# Side-chain changes at a nanobody interface with a sigma 54 modulation protein

Target, sigma 54 modulation protein / S30EA ribosomal protein from Gammaproteobacteria (possibly a single domain): MHLQINPAQGVTVSEALEGHLRQRLETIERRFGDQLTRIEAYFTDVNGPKGGVNKQCKLEARPRGLDPVAAEHLSENAYDAASGAADRLEKVLDKRFGKLESRS

Starting binder, a 117-residue nanobody (VHH): DVQLVESGGGVVQPGGSLRLSCVASGYDLNLVFFGWYRQAPGKEREKVAHIYSRTTTEYADSAKGRFTISRDESKNTVYLQMNSLRPEDTAAYYCRAVEFFTEAEYWGQGTLVTVSS

Predicted complex (target, then binder):
Amino acid sequence: MHLQINPAQGVTVSEALEGHLRQRLETIERRFGDQLTRIEAYFTDVNGPKGGVNKQCKLEARPRGLDPVAAEHLSENAYDAASGAADRLEKVLDKRFGKLESRS
Amino acid sequence: DVQLVESGGGVVQPGGSLRLSCVASGYDLNLVFFGWYRQAPGKEREKVAHIYSRTTTEYADSAKGRFTISRDESKNTVYLQMNSLRPEDTAAYYCRAVEFFTEAEYWGQGTLVTVSS
């Protein structure tokens, strides 16, 4: 499974942020990686004038021969946005494939 | 503070193999990633490989198929297995650690690899 990080909008995607996302996607790769060609990641600062919860991470998974699925999370910082999006994407993939077996 | 100590460099013939070791301390495994970098004489330092978890890795094109990064959490050690070595692999090799949230980076002292007959 390949991770593609698309150009960010208002968020700097540092090596640390990318590394954090890759680490958080390990469970998805373990459980569903054979069924996916890639995951595309999008980071956006959806900043309103007042700030606050304005960092969005969207993850789009590309199943082999099936329509893509996506999940997103908005948070005060990009690390939490990435974590939340990864958690939500795992739930979406679990519903799509119903795959429960994995090694821990 | 993360501390990194490399070892395993040396002189090897073309086609040979070496395994580099990086012993790491002062870190939380879930809050860092590790990498190997190299710098040949007269060149800029370049990425060789990153390891984000036991199973999640990334390689520079020059390393794909020949080099393997791995980690042994019980020994707090990150390895670089280098196979099919070529003279152009001659460089000082450095271990790097990056903390996620602080984005602080740490480097080892380096270990020299020379590939020649």
């Amino acid at each position: 499974m390949h991770l593609q990080i698309n150009p960010a909008q208002g968020v700097t995607v540092s090596e640390a942020l990318e590394g954090h996302l890759r680490q958080r996607l390990e469970t998805i790769e373990r459980r569903f990686g054979d069924q996916l060609t890639r995951i595309e990641a999008y980071f956006t600062d959806v900043n309103g004038p007042k700030g606050g919860v304005n960092k969005q991470c969207k993850l789009e998974a590309r199943p082999r021969g099936l329509d893509p699925v996506a999940a997103e999370h908005l948070s005060e910082n990009a690390y939490d946005a990435a974590s939340g999006a990864a958690d939500r994407l795992e739930k979406v993939l679990d519903k799509r494939f119903g795959k429960l077996e994995s090694r821990s | 503070d993360v501390q990194l100590v490399e070892s395993g460099g040396g002189v090897v013939q073309p086609g040979g193999s070496l395994r580099l070791s990086c012993v790491a301390s002062g870190y939380d495994l879930n809050l860092v990633f590790f990498g190997w970098y190299r710098q040949a004489p007269g060149k800029e330092r370049e990425k060789v490989a990153h390891i984000y978890s036991r199973t999640t890795t990334e390689y520079a094109d020059s390393a794909k198929g020949r080099f393997t990064i791995s980690r042994d959490e019980s020994k707090n050690t990150v390895y670089l297995q280098m196979n099919s070595l070529r003279p152009e692999d001659t460089a000082a090799y450095y271990c790097r650690a990056v903390e996620f949230f602080t984005e602080a980076e740490y480097w080892g002292q380096g270990t020299l690899v020379t590939v020649s007959s």

The site is mostly helical, comprising the target's stretch from Ser14 to Arg30 and a second patch around its Tyr79. The binder meets it with all three complementarity-determining regions (CDRs). Numbering is sequential along each chain and follows no antibody scheme.

Every structure and binding outcome here is a computational prediction, not a measurement. Each variant is made from, and compared with, the parent sequence, meaning the best design up to that point. All changes are in the binder.

## Contacts along the target helix

The first variant combines Phe33→Tyr in CDR1 with Thr55→Arg in CDR2. Phe33 rests against target Glu15, and Thr55 hydrogen-bonds to target Glu26. With this pair, predicted binding worsens. The variant cannot be placed reliably on the target. Arginine might seem a natural partner for Glu26, but target Arg30 is also nearby and could repel it; the added hydroxyl at 33 may equally be responsible.

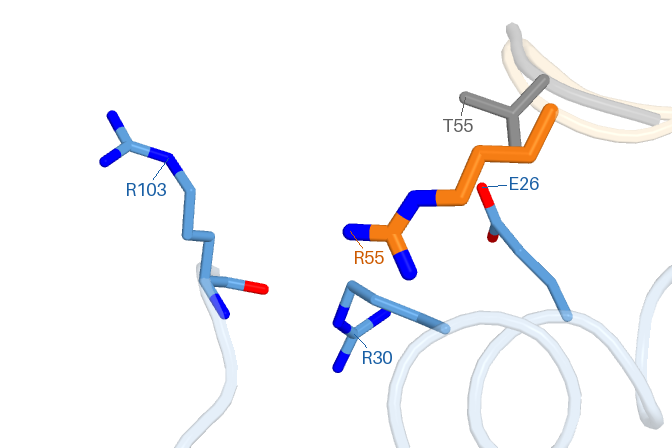
Thr55→Arg, overlaid on the parent's pose near target Glu26 and Arg30, with the old side chain gray, the new one orange and target residues blue. Throughout, dashed lines are the polar contacts of just the one model drawn; some don't hold up in repeat predictions, and the text doesn't count them.

Tyr52→Arg and Glu103→Asn alter CDR2 and CDR3. Tyr52 lies over target Gly19 and Arg22 and has a backbone hydrogen bond with target Gln23, while Glu103 hydrogen-bonds to target Ser14 and Tyr79. Once both are introduced, the nanobody is predicted to be a weaker binder. Its position is uncertain. A positive charge beside target Arg22 and a weaker hydrogen-bond acceptor at 103 are both plausible causes.

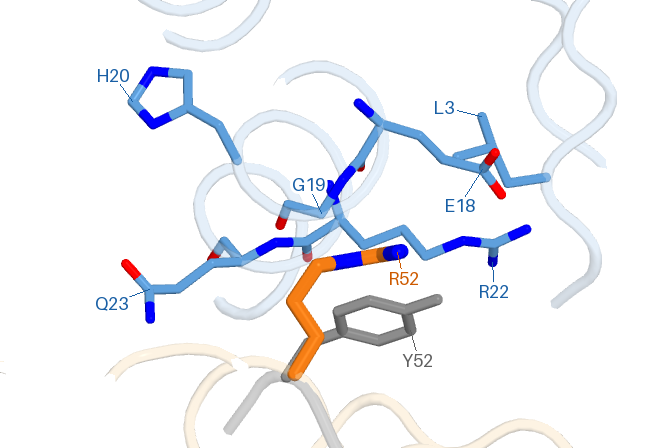
Tyr52→Arg, overlaid on the parent's pose near target Gly19, Arg22 and Gln23.

Glu99→Gln neutralizes a CDR3 residue that only grazes target Ala16. This variant gives a large gain in predicted affinity and becomes the parent sequence. Gln99 remains peripheral. Elsewhere, binder Ser53 settles against target Glu26 and binder Glu103 against target Tyr79, while binder Phe101 leaves target His20. These small shifts do not explain the size of the gain, which may come indirectly from the loop's conformation or local charge.

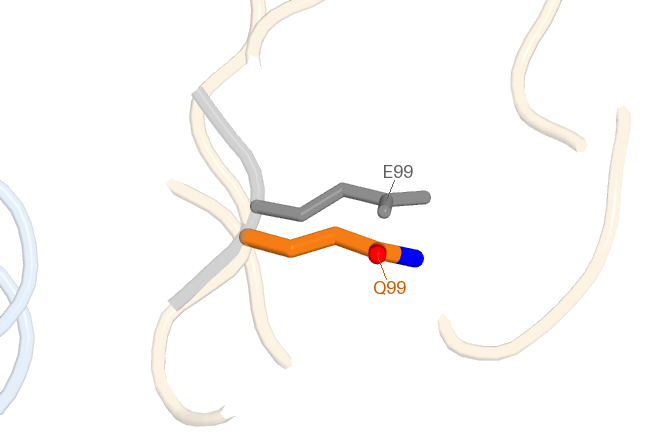
Glu99→Gln, with no target residue close enough to be drawn.

Phe100→Tyr adds a hydroxyl to the CDR3 ring nestled among target Ala16, Gly19, His20, Gln23 and Tyr79. Following this change, the binder is expected to hold the target far more weakly. No dependable binding mode emerges. The hollow probably fits phenylalanine closely and offers neither room nor a partner for a buried hydroxyl.

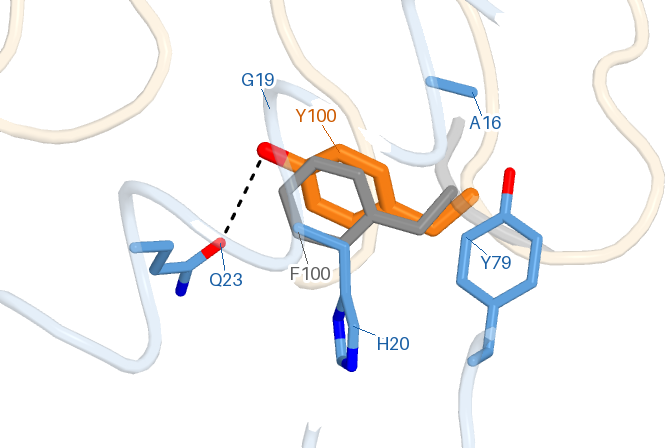
Phe100→Tyr among target Ala16, Gly19, His20, Gln23 and Tyr79.

Phe33→Leu is paired with Thr56→Ile. Phe33 now covers target Glu15 and Gly19, whereas Thr56 in CDR2 only brushes target Arg22, Glu26 and Glu29. Modelled binding is greatly reduced, and the complex is poorly defined. Glycine leaves a flat patch on a helix that a ring may cover better than leucine does, although placing isoleucine among charged residues could also be costly.

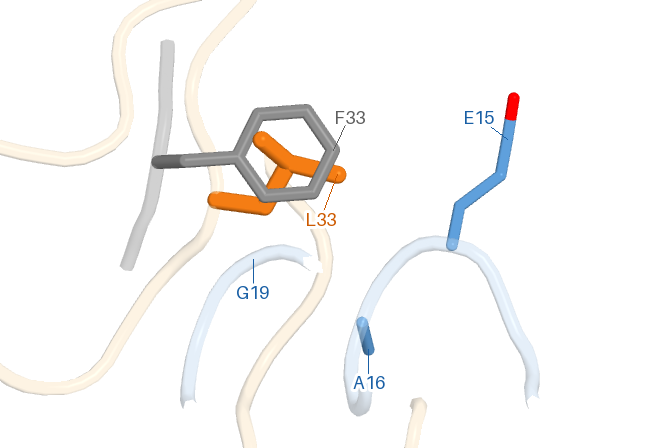
Phe33→Leu beside target Glu15, Ala16 and Gly19.

## CDR2 and its partner loops

Ser53→Gly removes a CDR2 side chain lying against target Glu26, and Glu103→Asp shortens the acid that bonds to target Ser14 and Tyr79. Their effect on predicted binding, judged against the parent sequence, is a reduction. Asp103 keeps those bonds but loses contact with target Ala16, and Gly53 only skims the helix. Binder Val32 gains packing, but the hydrogen bonds from binder Tyr52 to target Gln23 and from binder Thr55 to target Glu26 disappear. This suggests a less favorable seating of CDR2 in this background.

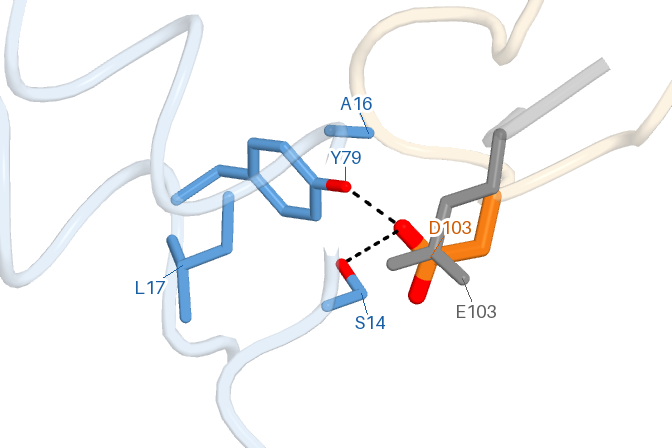
Glu103→Asp beside target Ser14, Ala16 and Tyr79.

Ser53→Gly, Thr55→Ala, Arg96→Asn and Phe101→Ile are made together. The two CDR2 residues contact target Glu26; in CDR3, Arg96 forms a salt bridge with target Glu15 and Phe101 leans on target Tyr79. Here predicted binding worsens sharply, with no settled placement. Polar and aromatic contacts are stripped from both ends of the site at once, so no single change can be blamed.

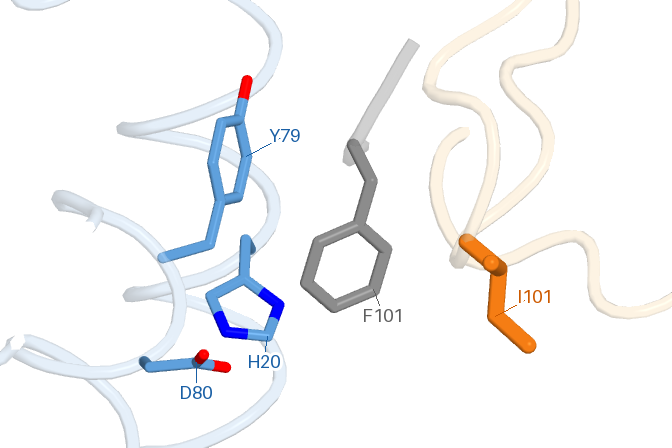
Phe101→Ile, overlaid on the parent's pose near target His20, Tyr79 and Asp80.

Tyr52→Ala removes the ring over target Gly19 and Arg22, and Thr55→Leu removes the hydroxyl bonded to target Glu26. With both introduced, the nanobody becomes a much weaker binder in the prediction. Its orientation is unresolved. Alanine would leave a gap against the helix, a likely cost, though the leucine may contribute.

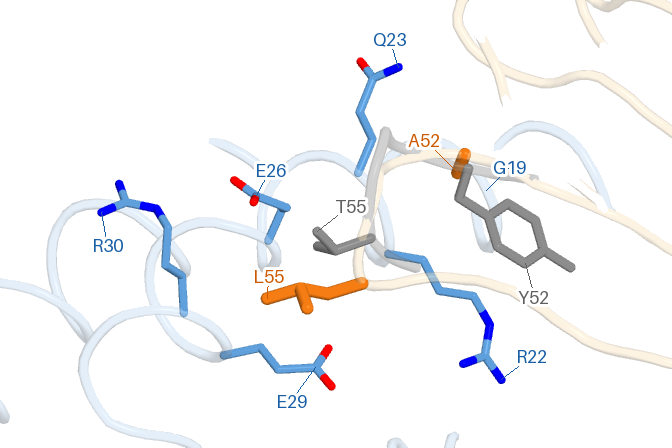
Tyr52→Ala and Thr55→Leu, overlaid on the parent's pose near target Gly19, Arg22 and Glu26.

Thr55→Asp and Arg96→Tyr replace the partners of target Glu26 and Glu15, respectively. The variant shows a large loss of predicted affinity and yields no trustworthy complex. Both changes look electrostatically unfavorable: aspartate brings a like charge toward Glu26, and tyrosine cannot form a salt bridge with Glu15.

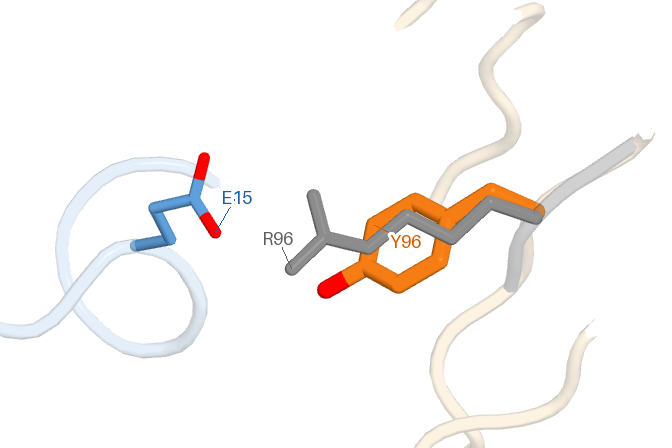
Arg96→Tyr, overlaid on the parent's pose beside target Glu15.

Tyr52→Phe and Ser53→Arg change neighbors that touch target Gly19, Arg22 and Gln23, and target Glu26, respectively. Following these changes, the binder is predicted to bind far more weakly. Its contacts cannot be assigned. Because the ring at 52 survives, crowding by the long arginine is a reasonable suspect, but a role for the tyrosine hydroxyl is not excluded.

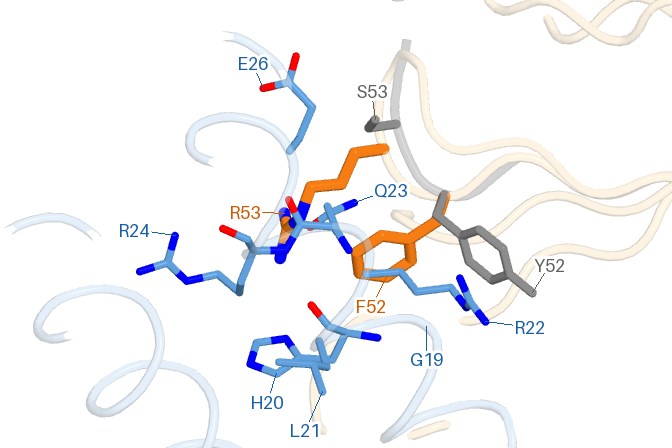
Ser53→Arg and Tyr52→Phe, overlaid on the parent's pose near target Gly19, Arg22, Gln23 and Glu26.

## CDR3 and the surrounding rim

Thr55→Phe replaces the hydroxyl bonded to target Glu26 with a ring, and Phe101→Tyr extends the ring resting on target Tyr79. Computed binding is enhanced, and both changes enter the parent sequence. Phe55 lies against target Glu26 and Arg30 and has a backbone hydrogen bond with Glu26. Tyr101 retains its contact with target Tyr79, reaches target Asn77 and hydrogen-bonds to target Asp80. Either change may account for the gain. Unlike a hydroxyl at position 100, this one finds an acceptor.

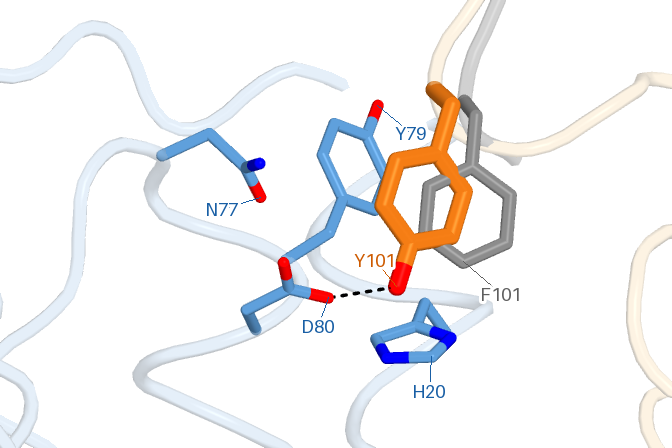
Phe101→Tyr beside target Asn77, Tyr79 and Asp80.

Glu103→Gln keeps the length of the side chain that bonds to target Ser14 and Tyr79 but removes its charge. Judged against the parent sequence, the predicted effect is a large reduction in binding. The binder no longer adopts a well-defined position. This isolated change suggests that the two target hydroxyls need a carboxylate, a stronger acceptor than an amide.

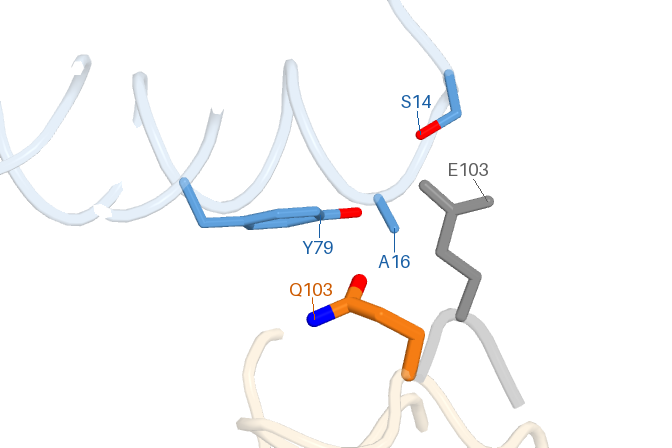
Glu103→Gln, overlaid on the parent's pose near target Ser14, Ala16 and Tyr79.

Asn30→Ala and Leu31→Tyr in CDR1 accompany Phe100→Leu and Tyr101→Ser. Binder Asn30 grazes target Gln23 and Leu31 has no persistent contact, whereas Phe100 fills the hollow by target His20 and Tyr101 engages target Tyr79 and Asp80. For this set, predicted binding worsens greatly, and no reliable interface is obtained. Losing both CDR3 rings is the likeliest cause, although the CDR1 changes are not tested separately.

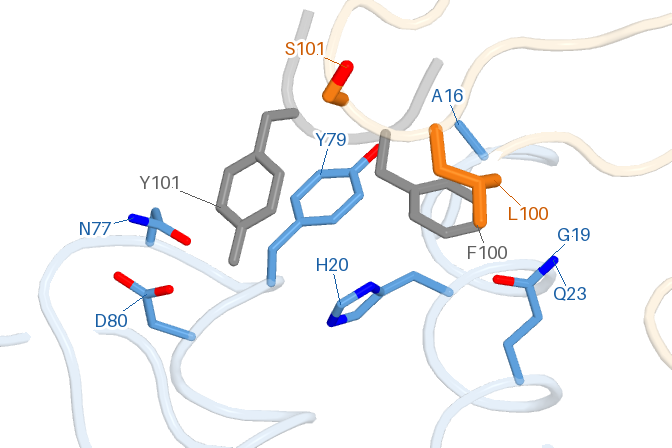
Phe100→Leu and Tyr101→Ser near target His20, Gln23, Tyr79 and Asp80.

Gln99→Ile places a branched, nonpolar side chain at the position that brushes target Ala16. Once it is introduced, the nanobody is expected to be a much weaker binder. Ile99 makes no lasting target contact, and binder Phe33 loses touch with target Gly19. The contacts explain little; branching close to the backbone may distort the loop that presents Phe100.

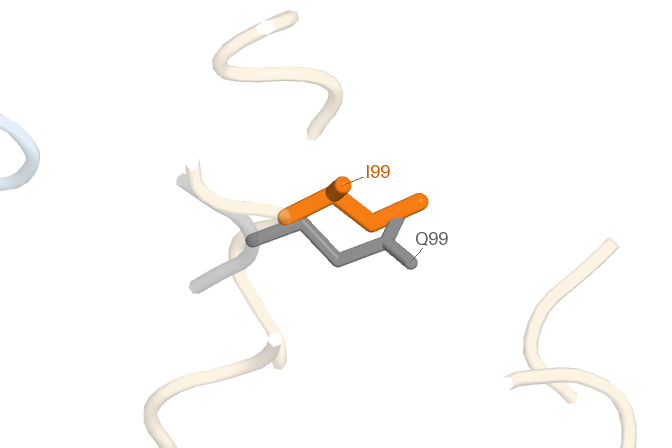
Gln99→Ile, with no target residue near enough to be shown.

Leu29→Phe enlarges a CDR1 residue that grazes target Gln23, while Glu103→Asp again shortens the acid facing target Ser14 and Tyr79. This variant gains predicted affinity and becomes the parent sequence. Binder Phe29 has a backbone hydrogen bond with target Gln23, perhaps because the ring repositions CDR1. Asp103 preserves both hydrogen bonds and, this time, the contact with target Ala16. Aspartate is thus compatible with the site, though the gain cannot be assigned to it.

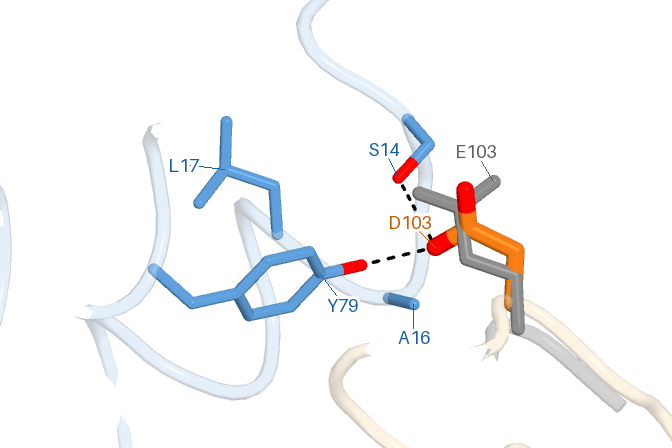
Glu103→Asp near target Ser14, Ala16, Leu17 and Tyr79.

## The CDR2 edge of the site

Glu58→Thr removes a charge from a CDR2 residue with no stable target contact. Following this change, the binder is predicted to bind about as strongly as before, and the parent sequence is retained. Thr58 only just reaches target Arg22, consistent with a position at the margin of the interface.

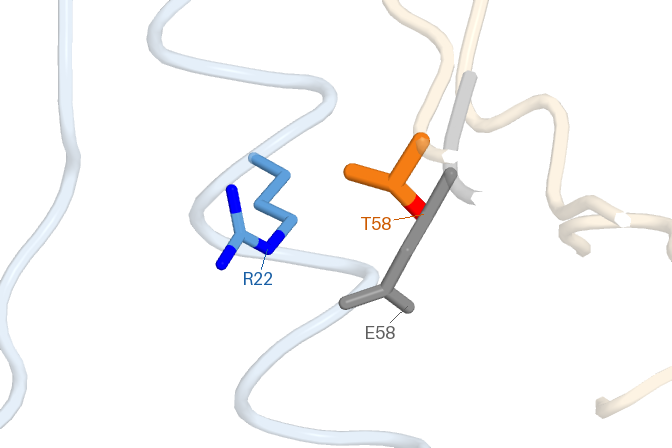
Glu58→Thr beside target Arg22.

Val32→Ile in CDR1 is combined with Phe55→Leu. The old residues have backbone hydrogen bonds with target Gln23 and Glu26, respectively, and Phe55 also rests on Glu26. Predicted binding is reduced. The new residues preserve these contacts, but binder Phe29 loses its bond with Gln23. The larger isoleucine may displace CDR1, or leucine may cover the helix less well than a ring.

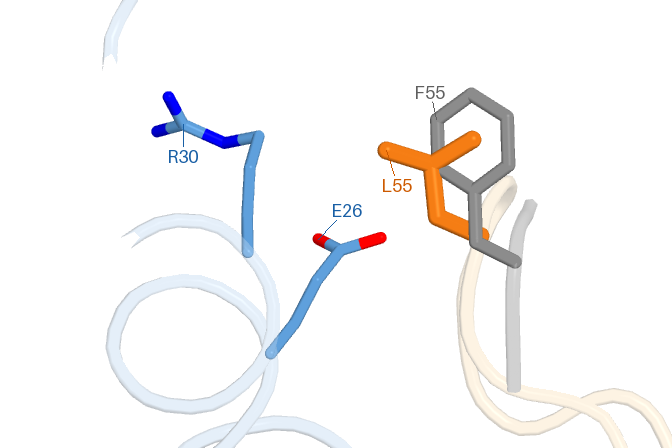
Phe55→Leu near target Glu26 and Arg30.

Ser53→Gly, Phe55→Ile, Gln99→Glu and Asp103→Glu form the next variant. Ser53 now hydrogen-bonds to target Glu26, Phe55 lies against the same residue, Gln99 skims target Ala16, and Asp103 bonds to target Ser14 and Tyr79. The computed effect on binding, relative to the parent sequence, is a large reduction. Positions 55, 99 and 103 keep their contacts. Backbone bonds with target Gln23 shift from binder Phe29 and Val32 to binder Asn30 and Gly53, and binder Phe33 moves from target Gly19 toward Ala16. The binder appears to sit differently, but the contacts do not reveal which change is costly.

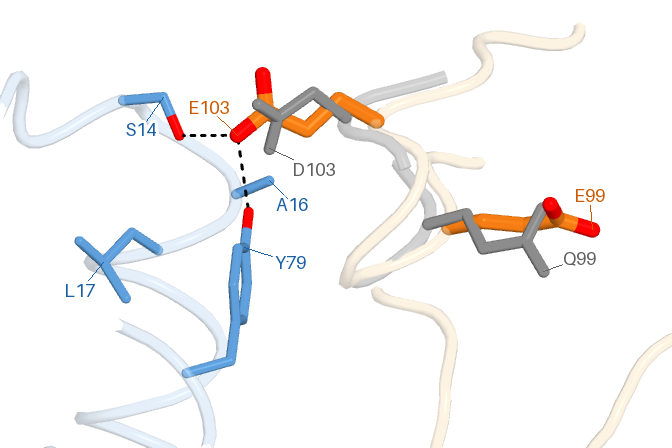
Asp103→Glu and Gln99→Glu, with target Ser14, Ala16 and Tyr79.

Ser53→Gly, Arg54→Glu, Glu58→Thr and Gln99→Glu are introduced together. Ser53 bonds to target Glu26, Arg54 lightly touches it, Glu58 makes no regular contact, and Gln99 grazes target Ala16. With this combination predicted binding improves, and all four changes are kept. Glu54 forms a salt bridge with target Arg30 and a backbone hydrogen bond with target Glu26. Binder Phe55 reaches target Glu29, and binder Thr56 closes onto target Glu26, while positions 53, 58 and 99 remain peripheral. The charge reversal is an attractive explanation, perhaps aided by glycine's flexibility, but it is not isolated. The return of Glu99 suggests that the benefit of glutamine depends on the background, or is outweighed here.

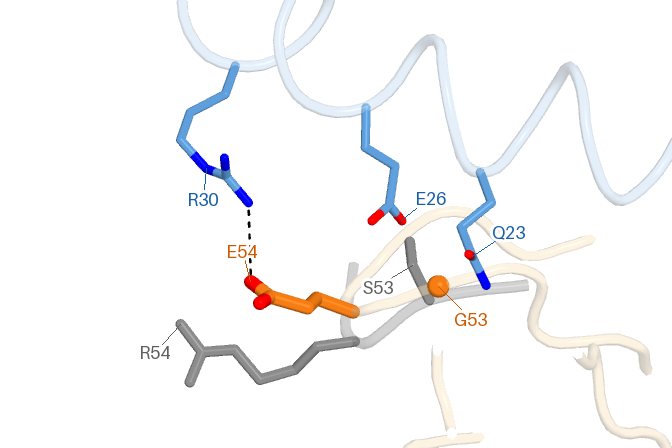
Ser53→Gly and Arg54→Glu beside target Gln23, Glu26 and Arg30.

## The complete interface

This last variant is the best design overall, with a confidently modelled interface and much stronger predicted binding than the start. Its net changes are Leu29→Phe, Ser53→Gly, Arg54→Glu, Thr55→Phe, Glu58→Thr, Phe101→Tyr and Glu103→Asp.

Final binder: DVQLVESGGGVVQPGGSLRLSCVASGYDFNLVFFGWYRQAPGKEREKVAHIYGEFTTTYADSAKGRFTISRDESKNTVYLQMNSLRPEDTAAYYCRAVEFYTDAEYWGQGTLVTVSS

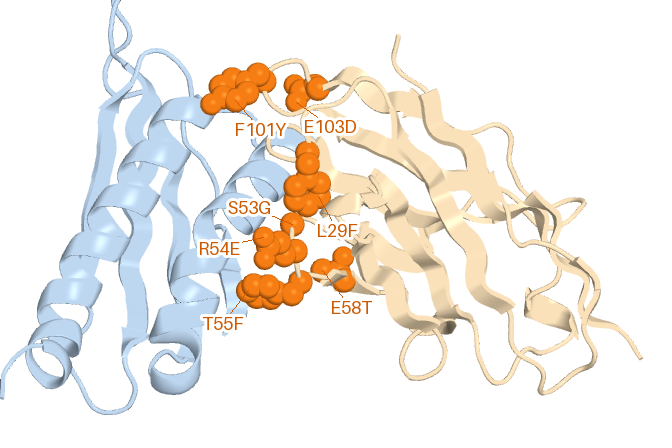
The whole final complex, with the target pale blue, the binder pale orange and side chains that differ from the start shown as orange spheres.

The predictions favor aromatic cover of the target helix, with binder Phe100 in the hollow formed by target Ala16, Gly19, His20, Gln23 and Tyr79, and binder Phe33 and Tyr52 flanking target Gly19. At one end of the site they favor a carboxylate at binder position 103 for target Ser14 and Tyr79, binder Arg96 opposite target Glu15, and binder Tyr101 reaching target Asp80. At the other end they favor an acid at 54 for target Arg30, a ring at 55, and backbone hydrogen bonds between CDR2 and target Glu26. Apart from those at 100 and 103, these preferences rest on combined changes.

The clearest things to avoid, each predicted from a single change, are a hydroxyl on the ring at 100, glutamine in place of the acid at 103, and isoleucine at 99. Bulk at 53 and removal of the binder's interface rings or of Arg96 are also suspect. Position 58 appears to tolerate either glutamate or threonine, whereas position 99 can strongly affect predicted binding while scarcely reaching the target.